# Tuning a helical minibinder against a bacterial Schlafen AlbA-2 domain-containing protein

Target sequence: MINLETLEGWLNAPVENERLEFKQAKNQFDTIKMLKYCVALANEGGGHFILGVTDKRPRKIVGSQAFPTPEEINSIKSLIVQKLRLRVEITELAHPDGRVLVFEVPTRPTGQPIAFEGAYLMRAGEDLVPMTPDLLKRIFAEDQQDWFCQPARSHASPDEVIDLLDTQTYFGSSVCVMQWTGVIRDVTLI

Starting binder: NKSKYTLEENARILVDFAKEALGKSPRVFKRILRHVIDLAEEYPDNPIVKKAVDYLISLWEKHQQ

A model of the two together, with the target as the first chain:
Amino acid sequence: MINLETLEGWLNAPVENERLEFKQAKNQFDTIKMLKYCVALANEGGGHFILGVTDKRPRKIVGSQAFPTPEEINSIKSLIVQKLRLRVEITELAHPDGRVLVFEVPTRPTGQPIAFEGAYLMRAGEDLVPMTPDLLKRIFAEDQQDWFCQPARSHASPDEVIDLLDTQTYFGSSVCVMQWTGVIRDVTLI
Amino acid sequence: NKSKYTLEENARILVDFAKEALGKSPRVFKRILRHVIDLAEEYPDNPIVKKAVDYLISLWEKHQQ
Repeated sequence: MINLETLEGWLNAPVENERLEFKQAKNQFDTIKMLKYCVALANEGGGHFILGVTDKRPRKIVGSQAFPTPEEINSIKSLIVQKLRLRVEITELAHPDGRVLVFEVPTRPTGQPIAFEGAYLMRAGEDLVPMTPDLLKRIFAEDQQDWFCQPARSHASPDEVIDLLDTQTYFGSSVCVMQWTGVIRDVTLI
Repeated sequence: NKSKYTLEENARILVDFAKEALGKSPRVFKRILRHVIDLAEEYPDNPIVKKAVDYLISLWEKHQQ
């Protein structure tokens, strides 16, 4: 459970936790940029995206008015599901030095990187960059054993296709496959 | 910033990975095909992604022979 004690623990930790991303976002935060950080954190194994704390050390709570209402928080949670197929928990913390907003970003499914706007994003320092081809290949080649449950993972459209491809009956005469072959017949580029 | 390139480049990279995987791990091939299908659903008018899906499906069909 995310609370002020959790936040203070993060701020006081002597070493960087690579699964934490801090942004001041005093007045607002761009929605597309928020989606990009969520997908990057999910691709890196999950983590926390935190608004209202200084971007660089020393980490200070400065407060954020980004996504200021319950309606807007619920709207961006819905947008994250729509665009990324991720269920992110968002916790608002009332600290004496300012409002802090914490996004709990789950990990991607095993073997499945998440794309946004056609890119598989990761973080490099303070920048969002495309995932390296080697890392992307490693993700696809992961063992299929998933030894942990991920609360934000459920049977979405991609899971439905995966189930279809894993059955002999469905892959050989799949409705999705037949629809794709009926619409996409030109393979001259590949 | 380079994150904006990337749909067509990623589709080509994914096809290359899928071709390698087909000879080594059909399971990895299927994972990659799923993601190319997901891209095609998100960008239904993109001809490169459409071609990638159809090509990978044709590879799979030949592999099953």

The site on this Schlafen protein combines a helix carrying Pro133, Leu136, Lys137 and Phe140 with loop residues from Gly111 to Tyr120. The binder's first helix lays Phe17 against the target helix and reaches the loop through Thr6, Leu7 and Asn10. Binder Leu14 joins Val28, Arg31, Ile32 and His35 of the second helix around target Phe140.

Every structure and binding outcome here is a computed prediction, and none comes from an experiment. Each candidate is made from the best design so far, the baseline, and compared with it. All changes are in the 65-residue binder, so higher residue numbers always belong to the target.

## D38I, A40W and D54Y

If you make D38I, A40W and D54Y, predicted binding drops sharply. Binder Asp38 only grazes target Arg85, and the other two positions have no stable partner. The candidate cannot be placed reliably on the target, so contacts offer no explanation, though three added hydrophobic side chains might disturb the binder's fold.

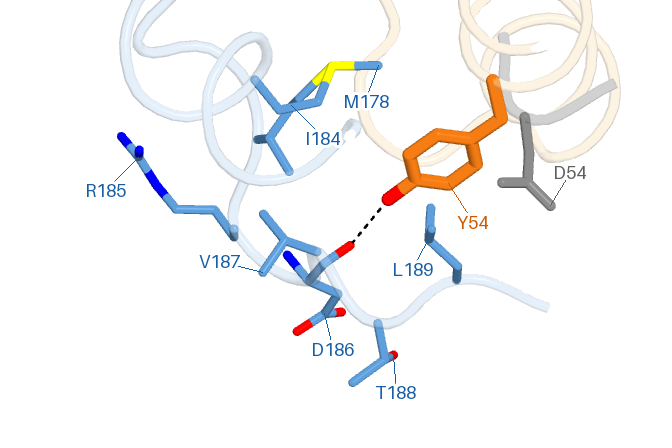
D54Y near target Met178, Ile184 and Arg185, with the old side chain gray, the new one orange and target residues blue. These views use one predicted model apiece and draw its polar contacts as dashes; the text goes by what most predictions agree on, which may be fewer bonds.

## T6Q

With T6Q in place, the binder is predicted to outperform the baseline by a wide margin. Thr6, in the first helix, rests against target Ala119, while the longer glutamine also reaches Gly118. The binder shifts, and its Tyr43 leaves target Glu117. The extra reach may seat the helix better on the loop. T6Q is carried forward.

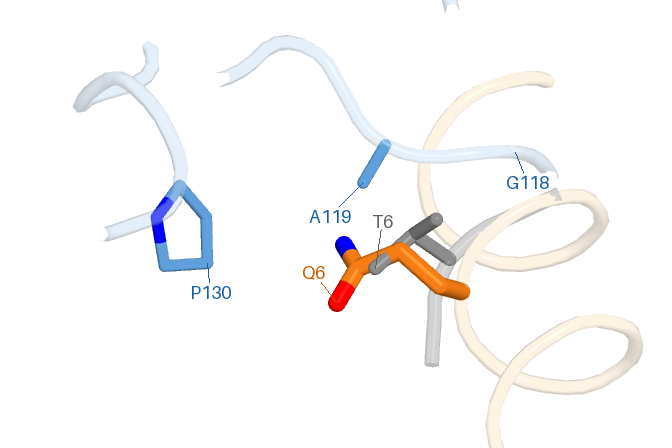
T6Q beside target Gly118, Ala119 and Pro130, with the old binder overlaid on the new pose.

## K24Y and K30L

When K24Y and K30L are introduced, the modelled complex is weaker. Binder loop residue 24 trades target Trp147 for Phe148, while position 30 has no lasting contact in either form. Binder Ser25 gains a hydrogen bond to Gln144 in the altered pose, apparently too little to compensate. Neither change is kept.

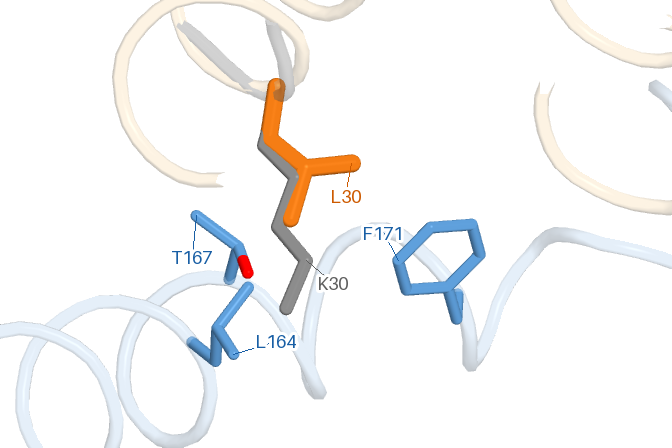
K30L with target Leu164, Thr167 and Phe171, the old binder overlaid.

## R31K

Predicted affinity for the R31K variant falls steeply. Binder Arg31 lies against target Gly111 and Phe140, hydrogen-bonds to the Phe140 backbone and forms a salt bridge with Asp143. Lysine keeps the salt bridge but bonds to the Gly111 backbone instead, and the binder moves. Charge alone seems insufficient: arginine's reach and branched hydrogen-bond donors probably matter too.

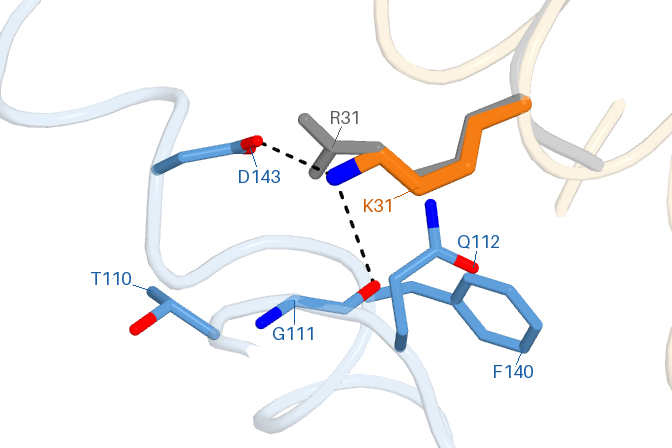
R31K among target Gly111, Gln112, Phe140 and Asp143, the old binder overlaid.

## K24Y

The K24Y variant looks like a worse binder than the baseline in the prediction. Lys24's contact with target Trp147 disappears, tyrosine finds no consistent replacement, and binder Val28 slips off Ala141. On this baseline, then, K24Y is harmful even without K30L.

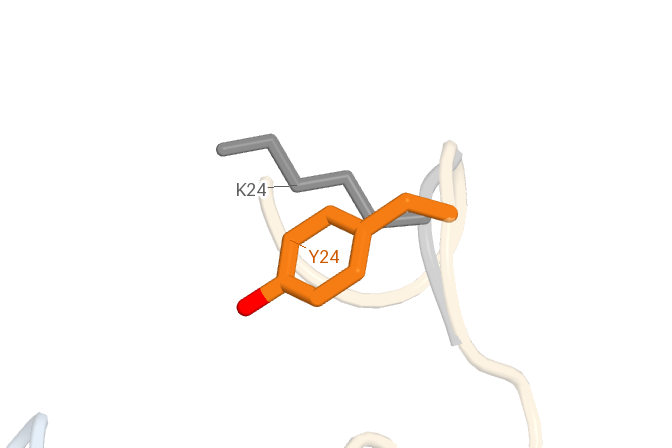
K24Y with the old binder overlaid and no target residue close enough to draw.

## N10S and I57K

If you make N10S and I57K, predicted binding goes up. Serine preserves asparagine's hydrogen bond to the target Gly118 backbone and its contact with Tyr120. As the pose adjusts, binder Leu14 reaches Tyr120 and Arg31 reaches Gln112, although Gln6 leaves Gly118.

Position 57, in the third helix, stays off the interface. A smaller residue at 10 may let the helix settle, or lysine may suit the binder's surface, but the effects cannot be separated. Both changes enter the baseline.

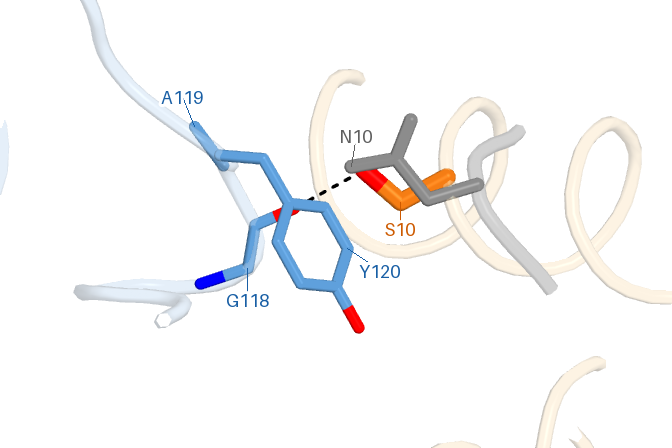
N10S beside target Gly118, Ala119 and Tyr120.

## Q6Y and A11V

With Q6Y and A11V in place, the binder roughly matches the baseline in predicted binding. Tyr6 retains target Ala119 and adds Pro130, while position 11 remains without a regular partner. Binder Ser3 also bonds to the Glu117 backbone. The added contacts bring no clear benefit, so the baseline stands.

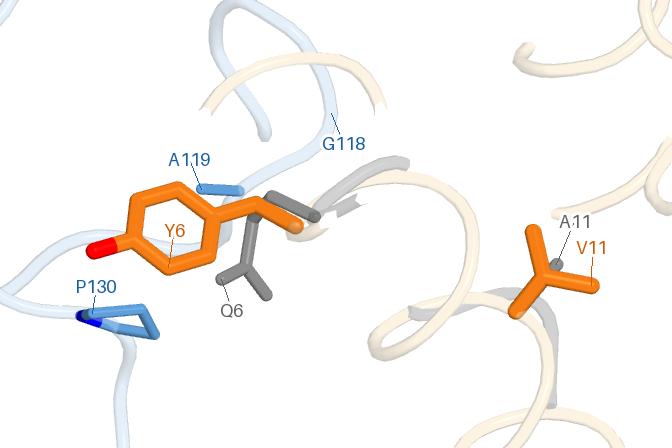
Q6Y and A11V with target Gly118, Ala119 and Pro130.

## I32Y and Y43R

When I32Y and Y43R are introduced, the complex is predicted to be much weaker. In the baseline, Ile32 touches target Phe140 and loop residue Tyr43 touches Glu117. No dependable pose emerges for the candidate. A bulky tyrosine might crowd Phe140, but Y43R could also contribute.

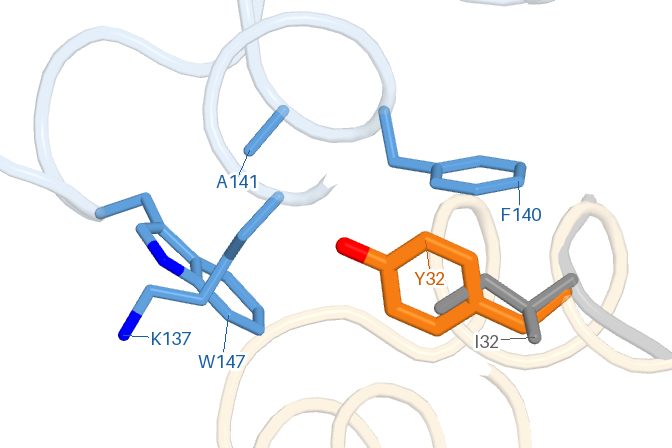
I32Y placed on the earlier pose, near target Lys137, Phe140, Ala141 and Trp147.

## I13F, F17W and Y43S

Predicted affinity for the I13F, F17W and Y43S variant goes far down. Phe13 spreads across target Pro133, Leu136 and Lys137, the patch Phe17 covers in the baseline, while Trp17 sits on Lys137 and Phe140. Ser43 loses Glu117, and binder Glu20 loses its salt bridge to Lys137. Two enlarged side chains one turn apart may overfill this face of the first helix.

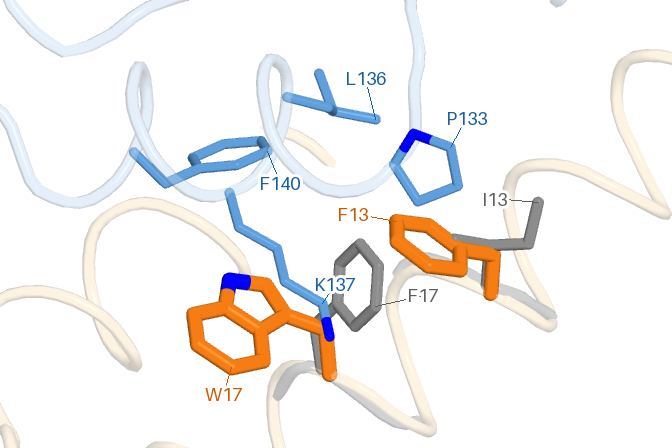
F17W and I13F against target Pro133, Leu136, Lys137 and Phe140, the old binder overlaid.

## K24Q, R27M and R31Y

The K24Q, R27M and R31Y variant is modelled as a much poorer binder than the baseline. Both arginines give up salt bridges to target Asp143, and Gln24 only brushes Trp147. Tyr31 still contacts Gly111, Gln112 and Phe140, but its backbone partner switches from Phe140 to Gly111. Filling the space seemingly cannot replace the lost polar contacts.

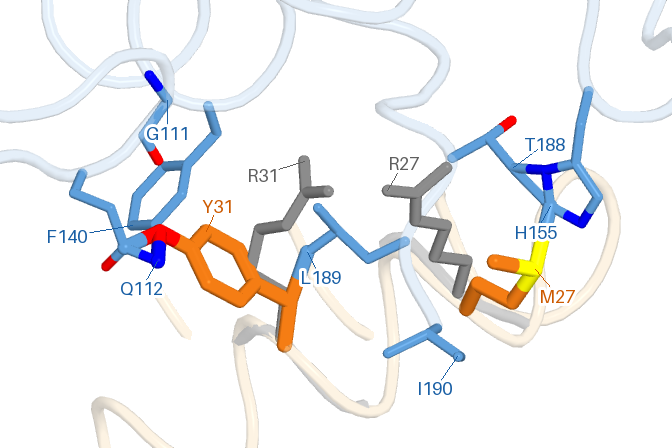
R31Y and R27M with target residues including Gly111, Gln112 and Phe140, the old binder overlaid.

## A21M and R31Y

If you make A21M and R31Y, computed binding goes down heavily. Met21 loses alanine's contact with target Trp147. Tyr31 keeps only its packing against Phe140, without the hydrogen bond or salt bridge, and binder Leu14 comes off that ring. Removing Arg31 is the likely problem, although A21M may share the blame.

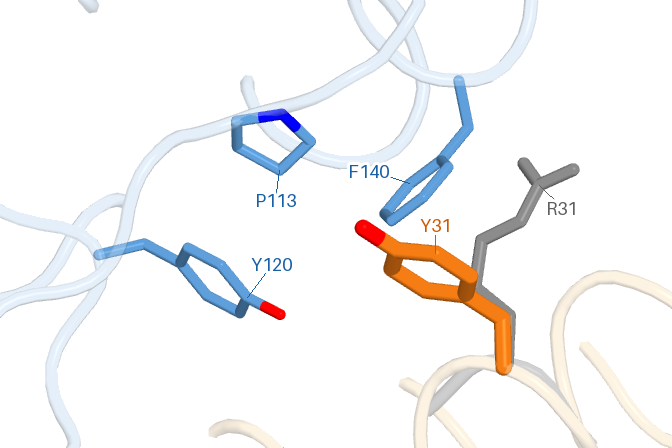
R31Y near target Pro113, Tyr120 and Phe140, the old binder overlaid.

## R27T

With R27T in place, the binder is expected to perform about as well as the baseline. This second-helix position exchanges a salt bridge with target Asp143 for contact with Gln144. That bridge appears replaceable, perhaps because binder Arg31 also pairs with Asp143. The baseline keeps Arg27.

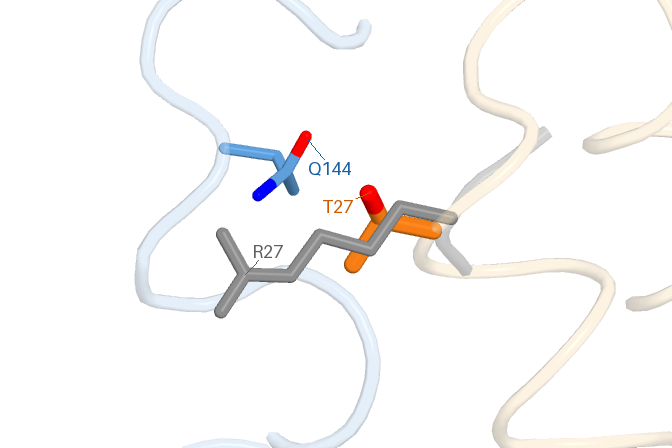
R27T beside target Gln144, the old binder overlaid.

## R27T, H35W and Y43N

When R27T, H35W and Y43N are introduced, the predicted complex is far weaker, with no trustworthy pose. In the baseline, His35 hydrogen-bonds to target Gln112 and Tyr120 while nestling against Pro113 and Phe140, an arrangement tryptophan probably cannot reproduce. Since R27T is tolerated alone, suspicion falls on H35W, on Y43N beside Glu117, or on the combination.

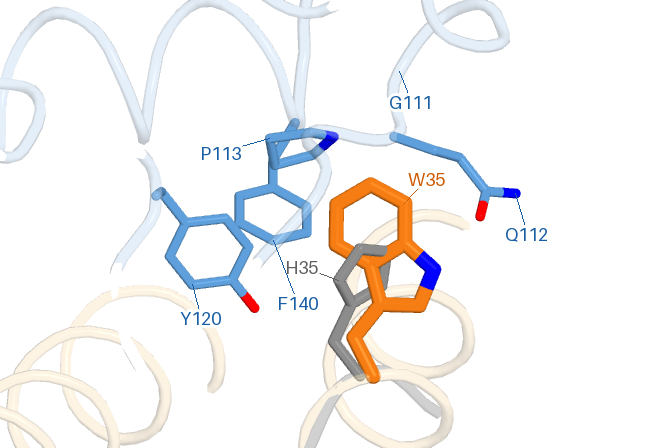
H35W placed on the earlier pose, among target Gln112, Pro113, Tyr120 and Phe140.

## S3N

Predicted affinity for the S3N variant stays about the same. Both small polar residues merely skim target Glu117 from the start of the first helix, so there is probably little to gain or lose. Ser3 stays.

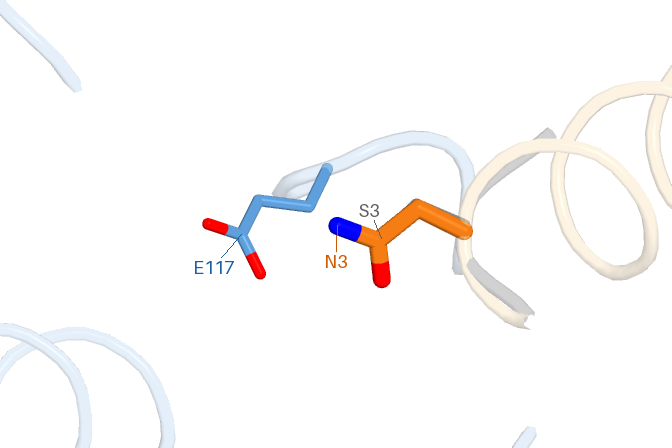
S3N near target Glu117.

## S3Y, Q6N and R31Q

The S3Y, Q6N and R31Q variant looks far worse than the baseline in predicted binding. Tyr3 leans on target Glu117 and Asn6 retains Ala119, but Gln31 hardly reaches Gly111 and Asp143. Losing arginine's salt bridge and its hold on Phe140 is the most plausible cause, consistent with the other replacements there.

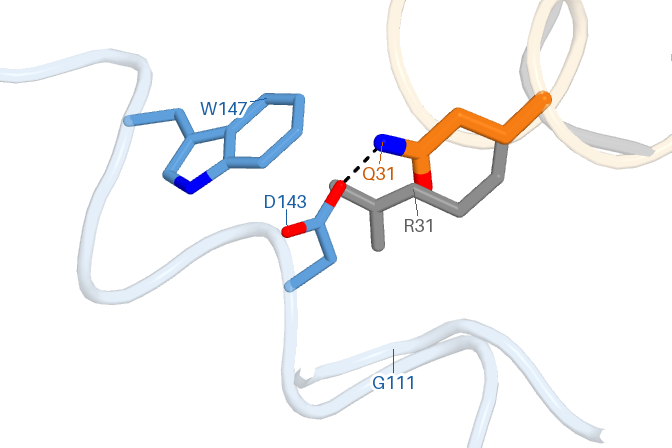
R31Q with target Gly111, Asp143 and Trp147, the old binder overlaid.

## V28I and L39N

If you make V28I and L39N, predicted binding falls a long way. Binder Val28 touches target Phe140, Ala141, Gln144 and Trp147, whereas isoleucine retains only Trp147. Position 39 lightly meets the target loop either way. The binder repositions, and its Ser10 loses the Gly118 hydrogen bond. Extra bulk at 28 or new polarity at 39 could be responsible.

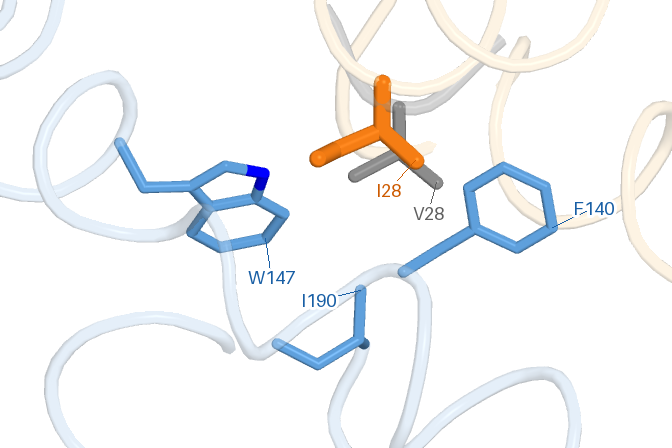
V28I near target Phe140, Trp147 and Ile190, the old binder overlaid.

## F17L, K24Y and P26D

With F17L, K24Y and P26D in place, the binder is predicted to outperform the baseline. Leu17 keeps target Leu136 and Lys137 but releases Pro133. Tyr24 only grazes Lys137, and position 26 has no persistent contact before or after. Binder residues 20, 21 and 24 leave Trp147, while Arg31 gains a hydrogen bond to the Glu142 backbone.

Leucine may allow better seating, and aspartate often suits the start of a helix. K24Y hurts alone on an earlier baseline, so it may be offset here or behave differently in this setting. All three changes are kept, with none individually credited.

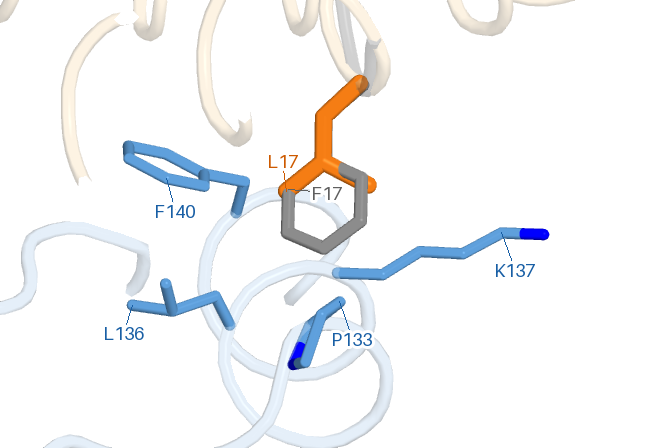
F17L against target Pro133, Leu136, Lys137 and Phe140, the old binder overlaid.

## What the target wants from a binder

The best design combines T6Q, N10S, F17L, K24Y, P26D and I57K. It is predicted to bind far better than the start, with a confidently modelled interface.

Final sequence: NKSKYQLEESARILVDLAKEALGYSDRVFKRILRHVIDLAEEYPDNPIVKKAVDYLKSLWEKHQQ

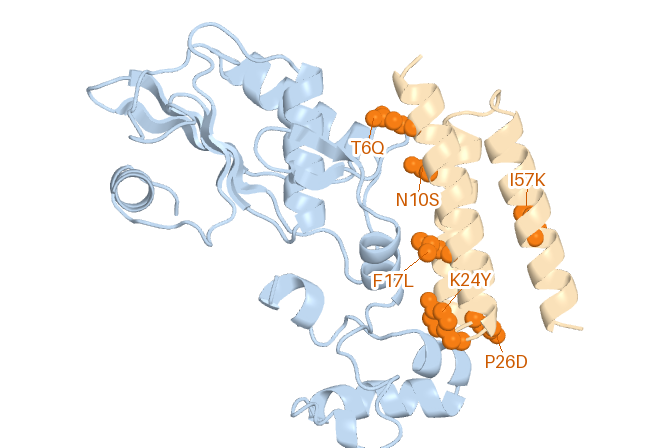
The final complex, with the target pale blue, the binder pale orange and side chains that differ from the start as orange spheres.

The predictions favor aliphatic side chains around target Phe140, supplied by binder Leu14, Val28 and Ile32, with well-placed polar groups alongside. The clearest preference is arginine at 31, which bonds to the Phe140 and Glu142 backbones and which even lysine cannot replace. Histidine at 35 links target Gln112 and Tyr120.

Along the first helix, they favor glutamine over threonine at 6, against target Ala119. The best model also has a small hydrogen-bonding residue at 10 for the Gly118 backbone, medium hydrophobic residues at 7, 13 and 17, and glutamate at 20 opposite Lys137. Positions 3 and 27 each tolerate a polar substitution.

Avoid replacing Arg31, and be wary of K24Y alone. Enlarging 13, 17, 28, 32 or 35, or replacing Tyr43, also accompanies large predicted losses, though that evidence comes only from combined changes.